Engineer: The target is a Peptidase M60 domain-containing protein from Clupeocephala: MWVALETYMQLQEQFGWDAFKKVFAAYHTMQNVPNDNKGKMNLYAETFSLAVNRNLAPFFKAWGWPIEPATEEKLSNMSVWSDHPMAQYD

The starting nanobody, numbered sequentially along its chain, is: EVQLVESGGGLVQPGRSLTLSCAASGFTVSDYKMGWYRQAPGKQRELVAAILAHLTNYADSVKGRFTISRDNAKNSIYLQMNSLRPEDTALYYCAADTGRSREGYDYWGQGTQVTVSS

Modelled complex:
Amino acid sequence: MWVALETYMQLQEQFGWDAFKKVFAAYHTMQNVPNDNKGKMNLYAETFSLAVNRNLAPFFKAWGWPIEPATEEKLSNMSVWSDHPMAQYD
Amino acid sequence: EVQLVESGGGLVQPGRSLTLSCAASGFTVSDYKMGWYRQAPGKQRELVAAILAHLTNYADSVKGRFTISRDNAKNSIYLQMNSLRPEDTALYYCAADTGRSREGYDYWGQGTQVTVSS
Repeated sequence: MWVALETYMQLQEQFGWDAFKKVFAAYHTMQNVPNDNKGKMNLYAETFSLAVNRNLAPFFKAWGWPIEPATEEKLSNMSVWSDHPMAQYD
Repeated sequence: EVQLVESGGGLVQPGRSLTLSCAASGFTVSDYKMGWYRQAPGKQRELVAAILAHLTNYADSVKGRFTISRDNAKNSIYLQMNSLRPEDTALYYCAADTGRSREGYDYWGQGTQVTVSS
């Protein structure tokens, strides 16, 4: 619970509540949302990255999210958030 | 049956504009992530722009010059390309990510060629 909250708190501190509103609005329109945790986590990482126009895959991977190669490819056109809060821990 | 048909490509001089169109059938474009990819000779295919609901994103190389948009009534997406450069020369593809698999975009058009040269 509190580990999950810290992941979202770091996103909120960097990108603000507007980013979360954008992600929520996008989910409202989506079809075929995955029903498994790995699928849900990959979709969230992609959608949040699109909402902020930044590649957040390294951030989510640093939190232990199982980011798949297909997701990384879909995010590769955006600049990487390389100085995220978890970068110091690798 | 799902189909994506691109149009609007051609030969243009540097600095000019083109609008690419992608007409979709078999699904509703507003329900899914749609994107424009391009592939230049000898290079890997790259995502140029994507649209999902109200979210849009762009490759750094086209940001400020290209605009993706959607017309739900025509079930189509567009790519407005301004200030074209020779390095924008490529085969441009429309793609849809309908969530049928987790291996990325699952439907692709045949592509439309854009050539920018003097």

Analyst: Every structure and outcome here is a computational prediction, not a measurement.

Engineer: In the binder, CDR1 Ser30 grazes target Thr29, and CDR3 Asp97 forms a salt bridge with target Lys74, near Glu46. Which binds more strongly, S30T+D97Y or the start?

Analyst: The start, in the prediction. The variant has no reliable pose. Losing the salt bridge may outweigh any relief from repulsion by Glu46, though neither edit is isolated.

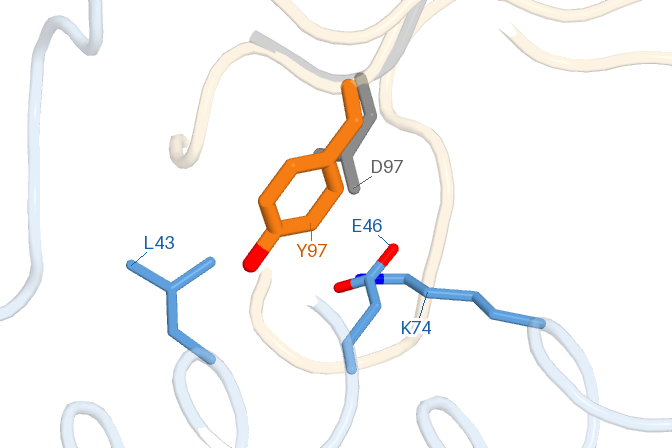
D97Y near target Leu43, Glu46 and Lys74, with the old side chain gray, the new one orange and target residues blue. Dashes in these pictures mark polar contacts in a single prediction; the text follows the consensus of the predictions, so the two can differ.

Engineer: Binder Asp31 in CDR1 rests on target Gln31, while binder Asn57 in CDR2 contacts target Leu50 and Met78 and hydrogen-bonds to Asn77. Does D31I+N57V make a better binder?

Analyst: No, a worse one is predicted, with no dependable placement. Valine cannot supply that side-chain hydrogen bond, which may contribute.

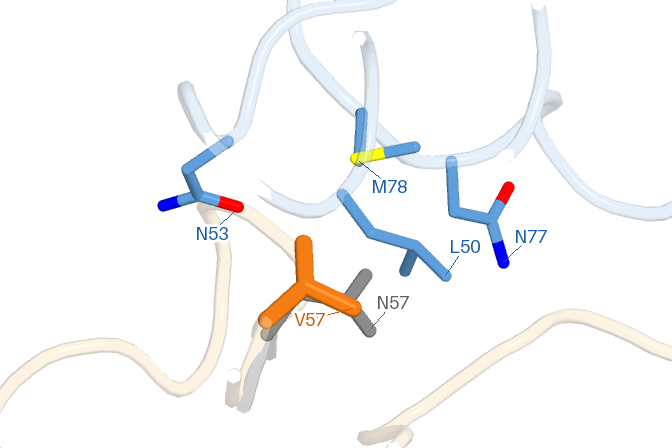
N57V beside target Leu50, Asn77 and Met78.

Engineer: CDR1 Lys33 pairs with target Glu46 and contacts Leu50; CDR3 Gly99 brushes target Asn32. Is it correct that K33R+G99S outperforms the start?

Analyst: No, predicted performance is on par, so the start stays. Arginine keeps the charge and salt bridge and reaches target Lys74's backbone. Binder Tyr105 loses its Lys74 contact, perhaps offsetting that, and Ser99 makes no lasting contact.

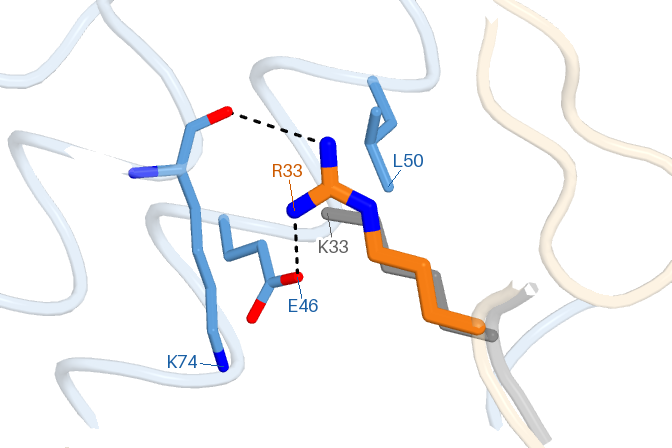
K33R with target Glu46, Leu50 and Lys74.

Engineer: CDR1 Tyr32 leans on target Gln31, and binder Asn57 bonds to target Asn77. Is Y32L+N57Y likely to reinforce the interaction?

Analyst: No, it is expected to undermine it. No pose is trustworthy, but tyrosine may be too bulky for asparagine's place by target Leu50 and Met78.

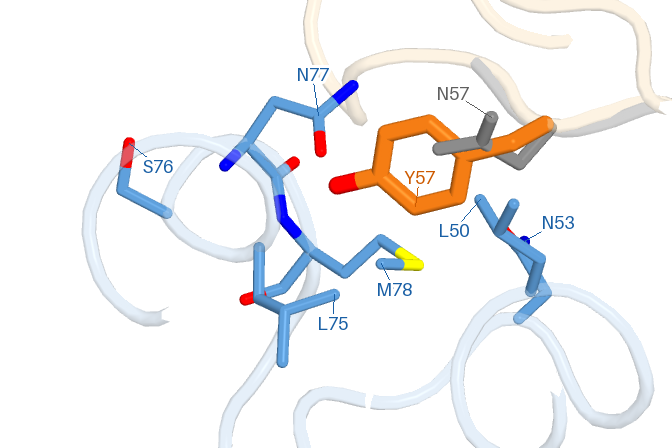
N57Y laid onto the earlier pose, near target Leu50, Asn77 and Met78.

Engineer: Binder Asp31 touches target Gln31, and CDR2 His54 touches target Lys22 and Ala25. True or false: D31N+H54G strengthens binding.

Analyst: False; modelled binding is essentially unchanged. Asn31 adds a backbone hydrogen bond with Gln31, while Gly54 gives up the helix contacts. The two might cancel.

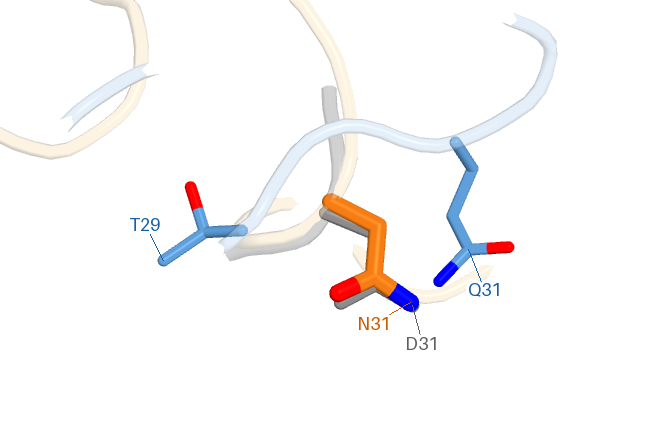
D31N beside target Thr29 and Gln31.

Engineer: D31N+K33S changes the binder residues facing target Gln31 and Glu46, removing Lys33's salt bridge. How does it rank against the start?

Analyst: The variant is predicted to bind more strongly and becomes the best design so far. Asn31 hydrogen-bonds to Gln31, Ser33 to Glu46, and framework Arg45 gains a salt bridge with target Glu73. A shorter residue at 33 may let the framework settle closer, though the credit belongs to the pair.

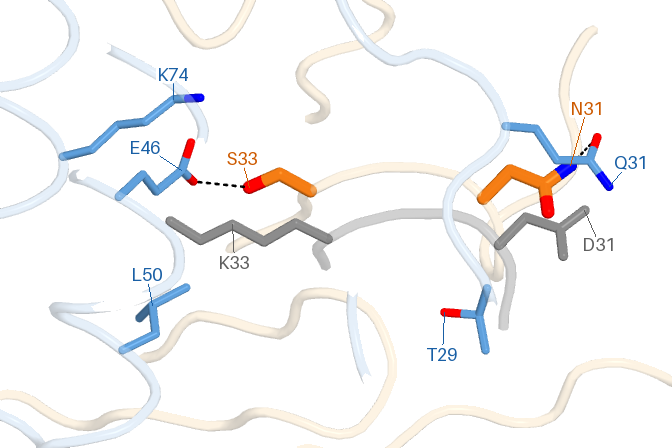
D31N+K33S with target Gln31, Glu46 and Lys74.

Engineer: CDR2 Tyr58 skims target Asn53, and CDR3 Arg102 pairs with target Asp36. Does Y58R+R102F improve this new design?

Analyst: No, it is predicted to be no different, and is not kept. Phe102 trades the salt bridge for packing against target Gly39 and Asn42, plausibly an even exchange. Arg58 stays peripheral.

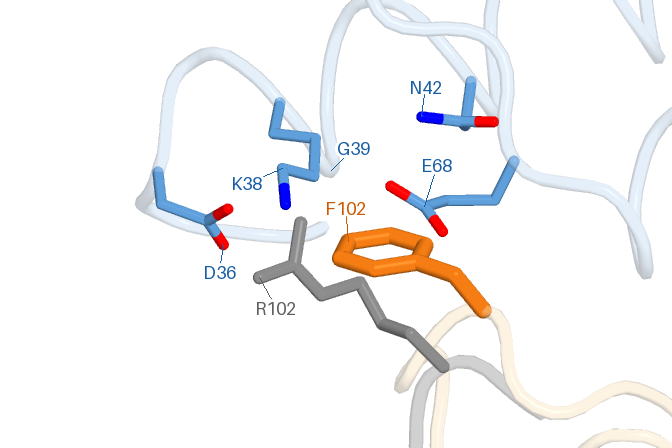
R102F near target Asp36, Gly39 and Asn42.

Engineer: Binder His54 now lies against target Lys22, Ala25 and Ala26; CDR3 Glu103 just reaches target Ala70. Does H54Y+E103V outperform the best design so far?

Analyst: It does in the prediction, and both edits carry forward. Tyr54 keeps the helix contacts and adds a hydrogen bond to Lys22's backbone, a plausible source of the gain. Val103 only grazes Ala70, but removing that charge could also matter.

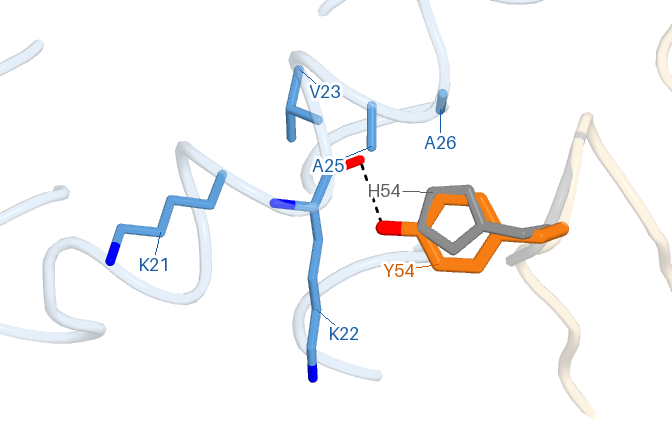
H54Y against target Lys22, Ala25 and Ala26.

Engineer: Binder Ser30 has no stable contact, while Tyr32 now touches and hydrogen-bonds to target Asn32. Is S30G+Y32S likely to reinforce the interaction?

Analyst: Yes, reinforcement is predicted, making this the best design so far. Neither new residue holds the target, so the effect seems indirect, perhaps through CDR1 resettling. Binder Asn31 gains a hydrogen bond to target Thr29's backbone, Ser33 gains one to target Lys74, and framework Tyr37 meets target Glu73.

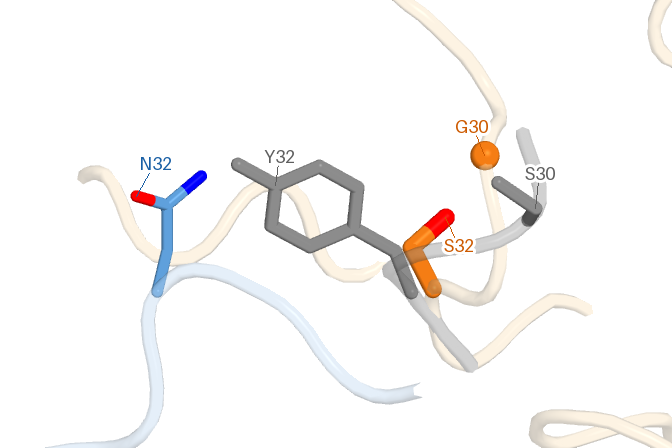
S30G+Y32S near target Asn32.

Engineer: CDR2 Ala53 sits on target Ala26, and binder Arg102 now lacks a steady partner. True or false: A53V+R102W strengthens binding.

Analyst: False; computed binding gets weaker. Val53 adds target Met30, and Trp102 spreads over target Asn32, Val33, Pro34 and Leu43. Binder Leu55 loses Ala26, but the contacts do not clearly explain the decline.

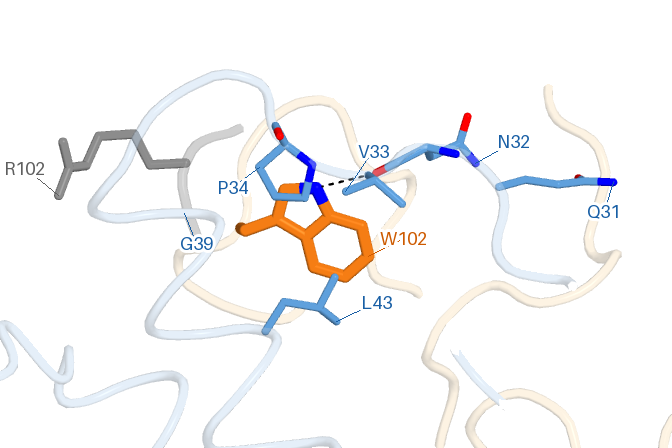
R102W near target Asn32, Val33, Pro34 and Leu43, with the old binder laid onto the new pose.

Engineer: Binder Asn31 bonds to target Thr29's backbone, and CDR3 Tyr105 rests on target Lys74. Which binds more strongly, N31D+Y105F or the best design so far?

Analyst: The best design so far, by a wide predicted margin. Phe105 keeps its contact, but Asp31 loses the bond, probably because aspartate cannot donate a hydrogen to a backbone carbonyl. Binder Ser33's bond to Lys74 and Arg45's salt bridge also disappear.

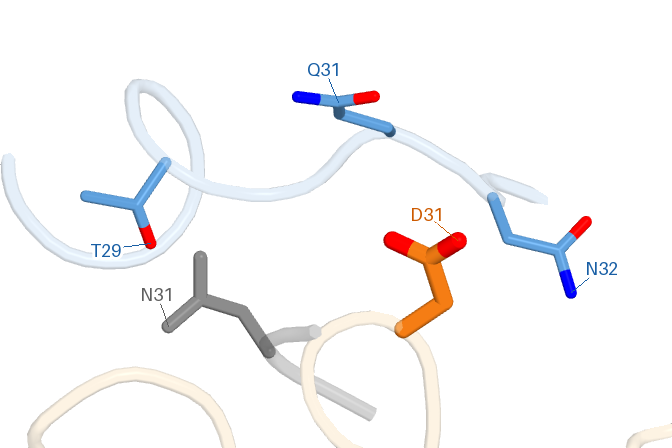
N31D beside target Thr29, Gln31 and Asn32.

Engineer: N31D+Y54H restores two starting residues where the binder bonds to the backbone of target Thr29 and Lys22. Does it make a better binder?

Analyst: No, a far worse one is predicted. Both bonds vanish, although His54 still touches target Ala25 and Ala26. Binder Arg102 regains its salt bridge with target Asp36, apparently too little to compensate.

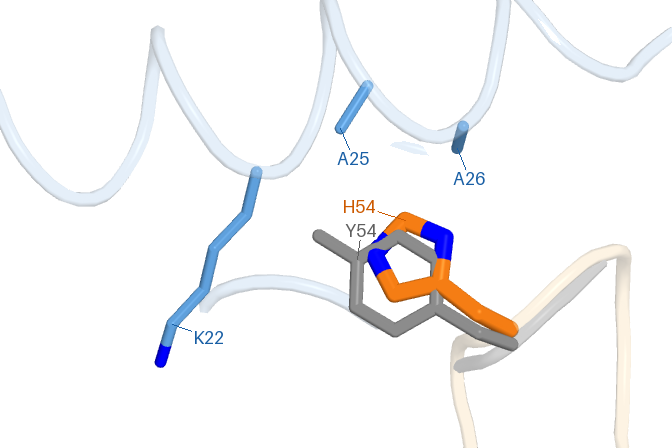
Y54H with target Lys22, Ala25 and Ala26.

Engineer: Binder Ser33 bonds to target Glu46 and Lys74, and Tyr54 to target Lys22. Is it correct that S33A+Y54F outperforms the best design so far?

Analyst: No, it is predicted to underperform badly. Each edit removes a hydroxyl. Phe54 still packs along the helix, but the hydrogen bonds at both positions are gone, suggesting that at least one hydroxyl matters greatly.

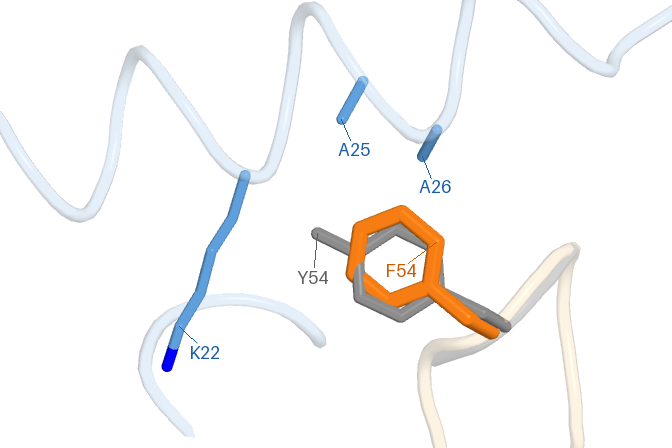
Y54F against target Lys22, Ala25 and Ala26.

Engineer: S33F+Y105F replaces that same serine and the binder tyrosine lying on target Lys74. Is the interaction likely to be reinforced?

Analyst: No, the prediction has it undermined. Both rings touch Lys74, and Phe33 also meets target Glu46 and Leu50, without hydrogen bonds. Binder Leu52 and Asn57 lose Leu50, so Phe33 may crowd its neighbours.

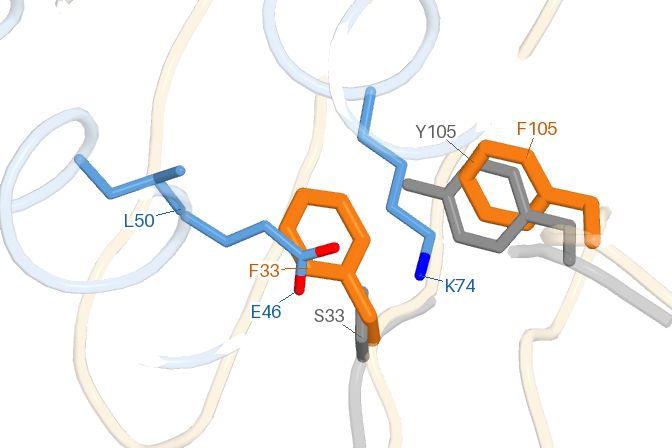
S33F+Y105F with target Glu46, Leu50 and Lys74.

Engineer: CDR2 Leu55 nestles among target Ala26, Leu50 and Ala51, and binder Tyr105 contacts target Lys74. True or false: L55N+Y105E strengthens binding.

Analyst: False; predicted binding gets much weaker, and no convincing pose emerges. Polar asparagine probably suits that hydrophobic patch poorly, though losing the ring at 105 could contribute.

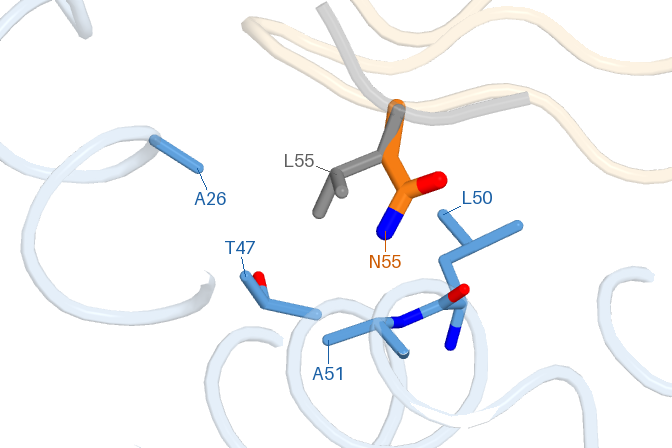
L55N laid onto the earlier pose, among target Ala26, Leu50 and Ala51.

Engineer: L55W+N57Q enlarges both that leucine and the binder asparagine bonded to target Asn77. How does it rank against the best design so far?

Analyst: Far lower in predicted binding, again without a reliable pose. Tryptophan may overfill the patch, and glutamine's extra carbon may misplace the amide.

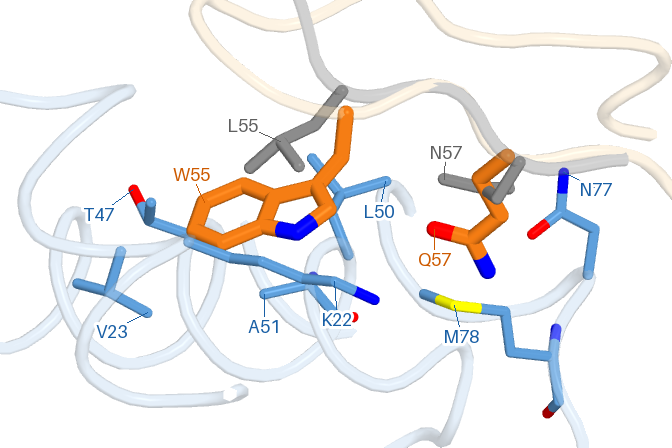
L55W+N57Q laid onto the earlier pose, near target Leu50, Ala51, Asn77 and Met78.

Engineer: In CDR2, Thr56 and Tyr58 only brush target Leu50 and Asn77, respectively. Does T56L+Y58F make a better binder?

Analyst: No, it is computed to be about the same, and is not kept. Leu56 remains marginal, and Phe58's backbone bonds to Asn77 while framework Leu47 loses that contact. These edge positions seem to tolerate this pair.

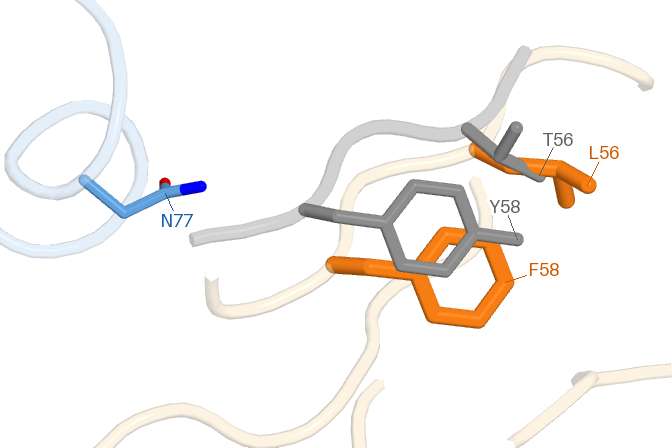
T56L+Y58F near target Asn77.

Engineer: Binder Ser33 bridges target Glu46 and Lys74; CDR3 Gly104 skims target Ala70 and Lys74. Is it correct that S33R+G104E outperforms the best design so far?

Analyst: No, it falls far short in the prediction. Arg33 forms a salt bridge with Glu46 but brings positive charge near Lys74, and binder Asp97 stops packing there. Arginine was tolerated in place of lysine, so the cost may come from losing serine, or from replacing flexible glycine with Glu104, which gains no contact.

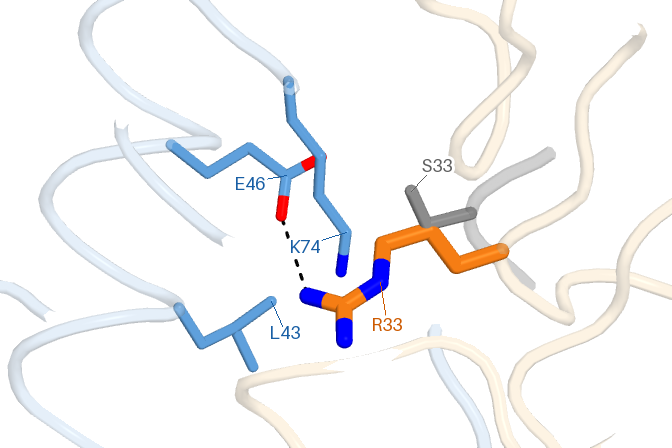
S33R beside target Leu43, Glu46 and Lys74.

Engineer: Binder Tyr58 lightly touches target Asn77, and Gly104 target Ala70 and Lys74. Is Y58S+G104L likely to reinforce the interaction?

Analyst: No, it is expected to undermine it severely. Ser58 stays peripheral, while Leu104 presses on target Ala70 and Glu73. Binder Tyr37 loses its packing there, and the hydrogen bonds from Asn31 to target Thr29 and Ser33 to target Lys74 go too. Bulk at 104 may shift the binder.

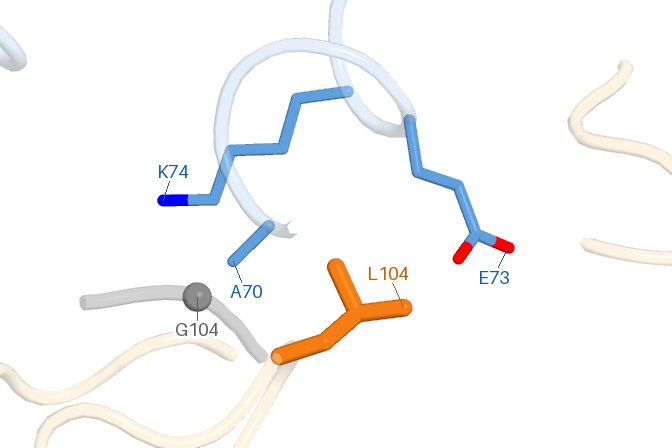
G104L against target Ala70, Glu73 and Lys74.

Engineer: Which design is best overall?

Analyst: The one carrying S30G+D31N+Y32S+K33S+H54Y+E103V: EVQLVESGGGLVQPGRSLTLSCAASGFTVGNSSMGWYRQAPGKQRELVAAILAYLTNYADSVKGRFTISRDNAKNSIYLQMNSLRPEDTALYYCAADTGRSRVGYDYWGQGTQVTVSS

It is predicted to bind far better than the start, with moderate confidence in the interface.

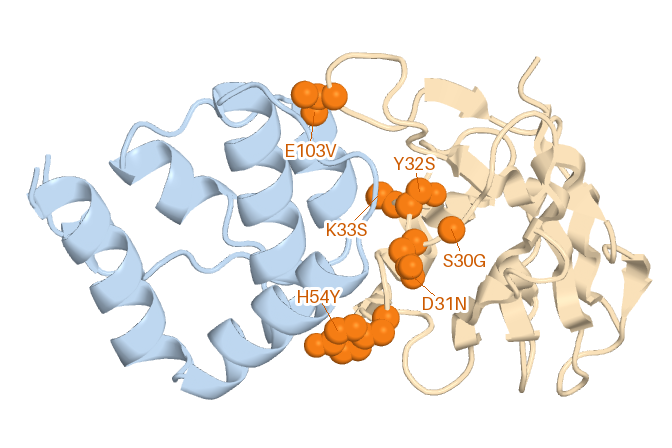
The final complex, with the target pale blue, the binder pale orange and side chains that differ from the start as orange spheres.

Engineer: What does this target want from a binder?

Analyst: The predictions favor a hydrophobic CDR2 centre, with Leu52 and Leu55 against target Leu50, surrounded by well-placed hydrogen bonds. These come from binder amides at 31 and 57, reaching target Thr29 and Asn77, tyrosine at 54 for target Lys22's backbone, and a small hydroxyl at 33 between target Glu46 and Lys74. Framework Tyr37 and Arg45 hold target Glu73, while binder Leu47, Asp97 and Tyr105 surround Lys74.

Because the edits come in pairs, individual preferences remain inferences. The predictions favor small residues at binder positions 30, 32 and 104. They disfavor aspartate at 31, bulk in place of Ser33, stripping the hydroxyls at 33 and 54, and the replacements tried for Leu55, Asn57 and Asp97. Extra contact from a larger side chain does not by itself improve predicted binding.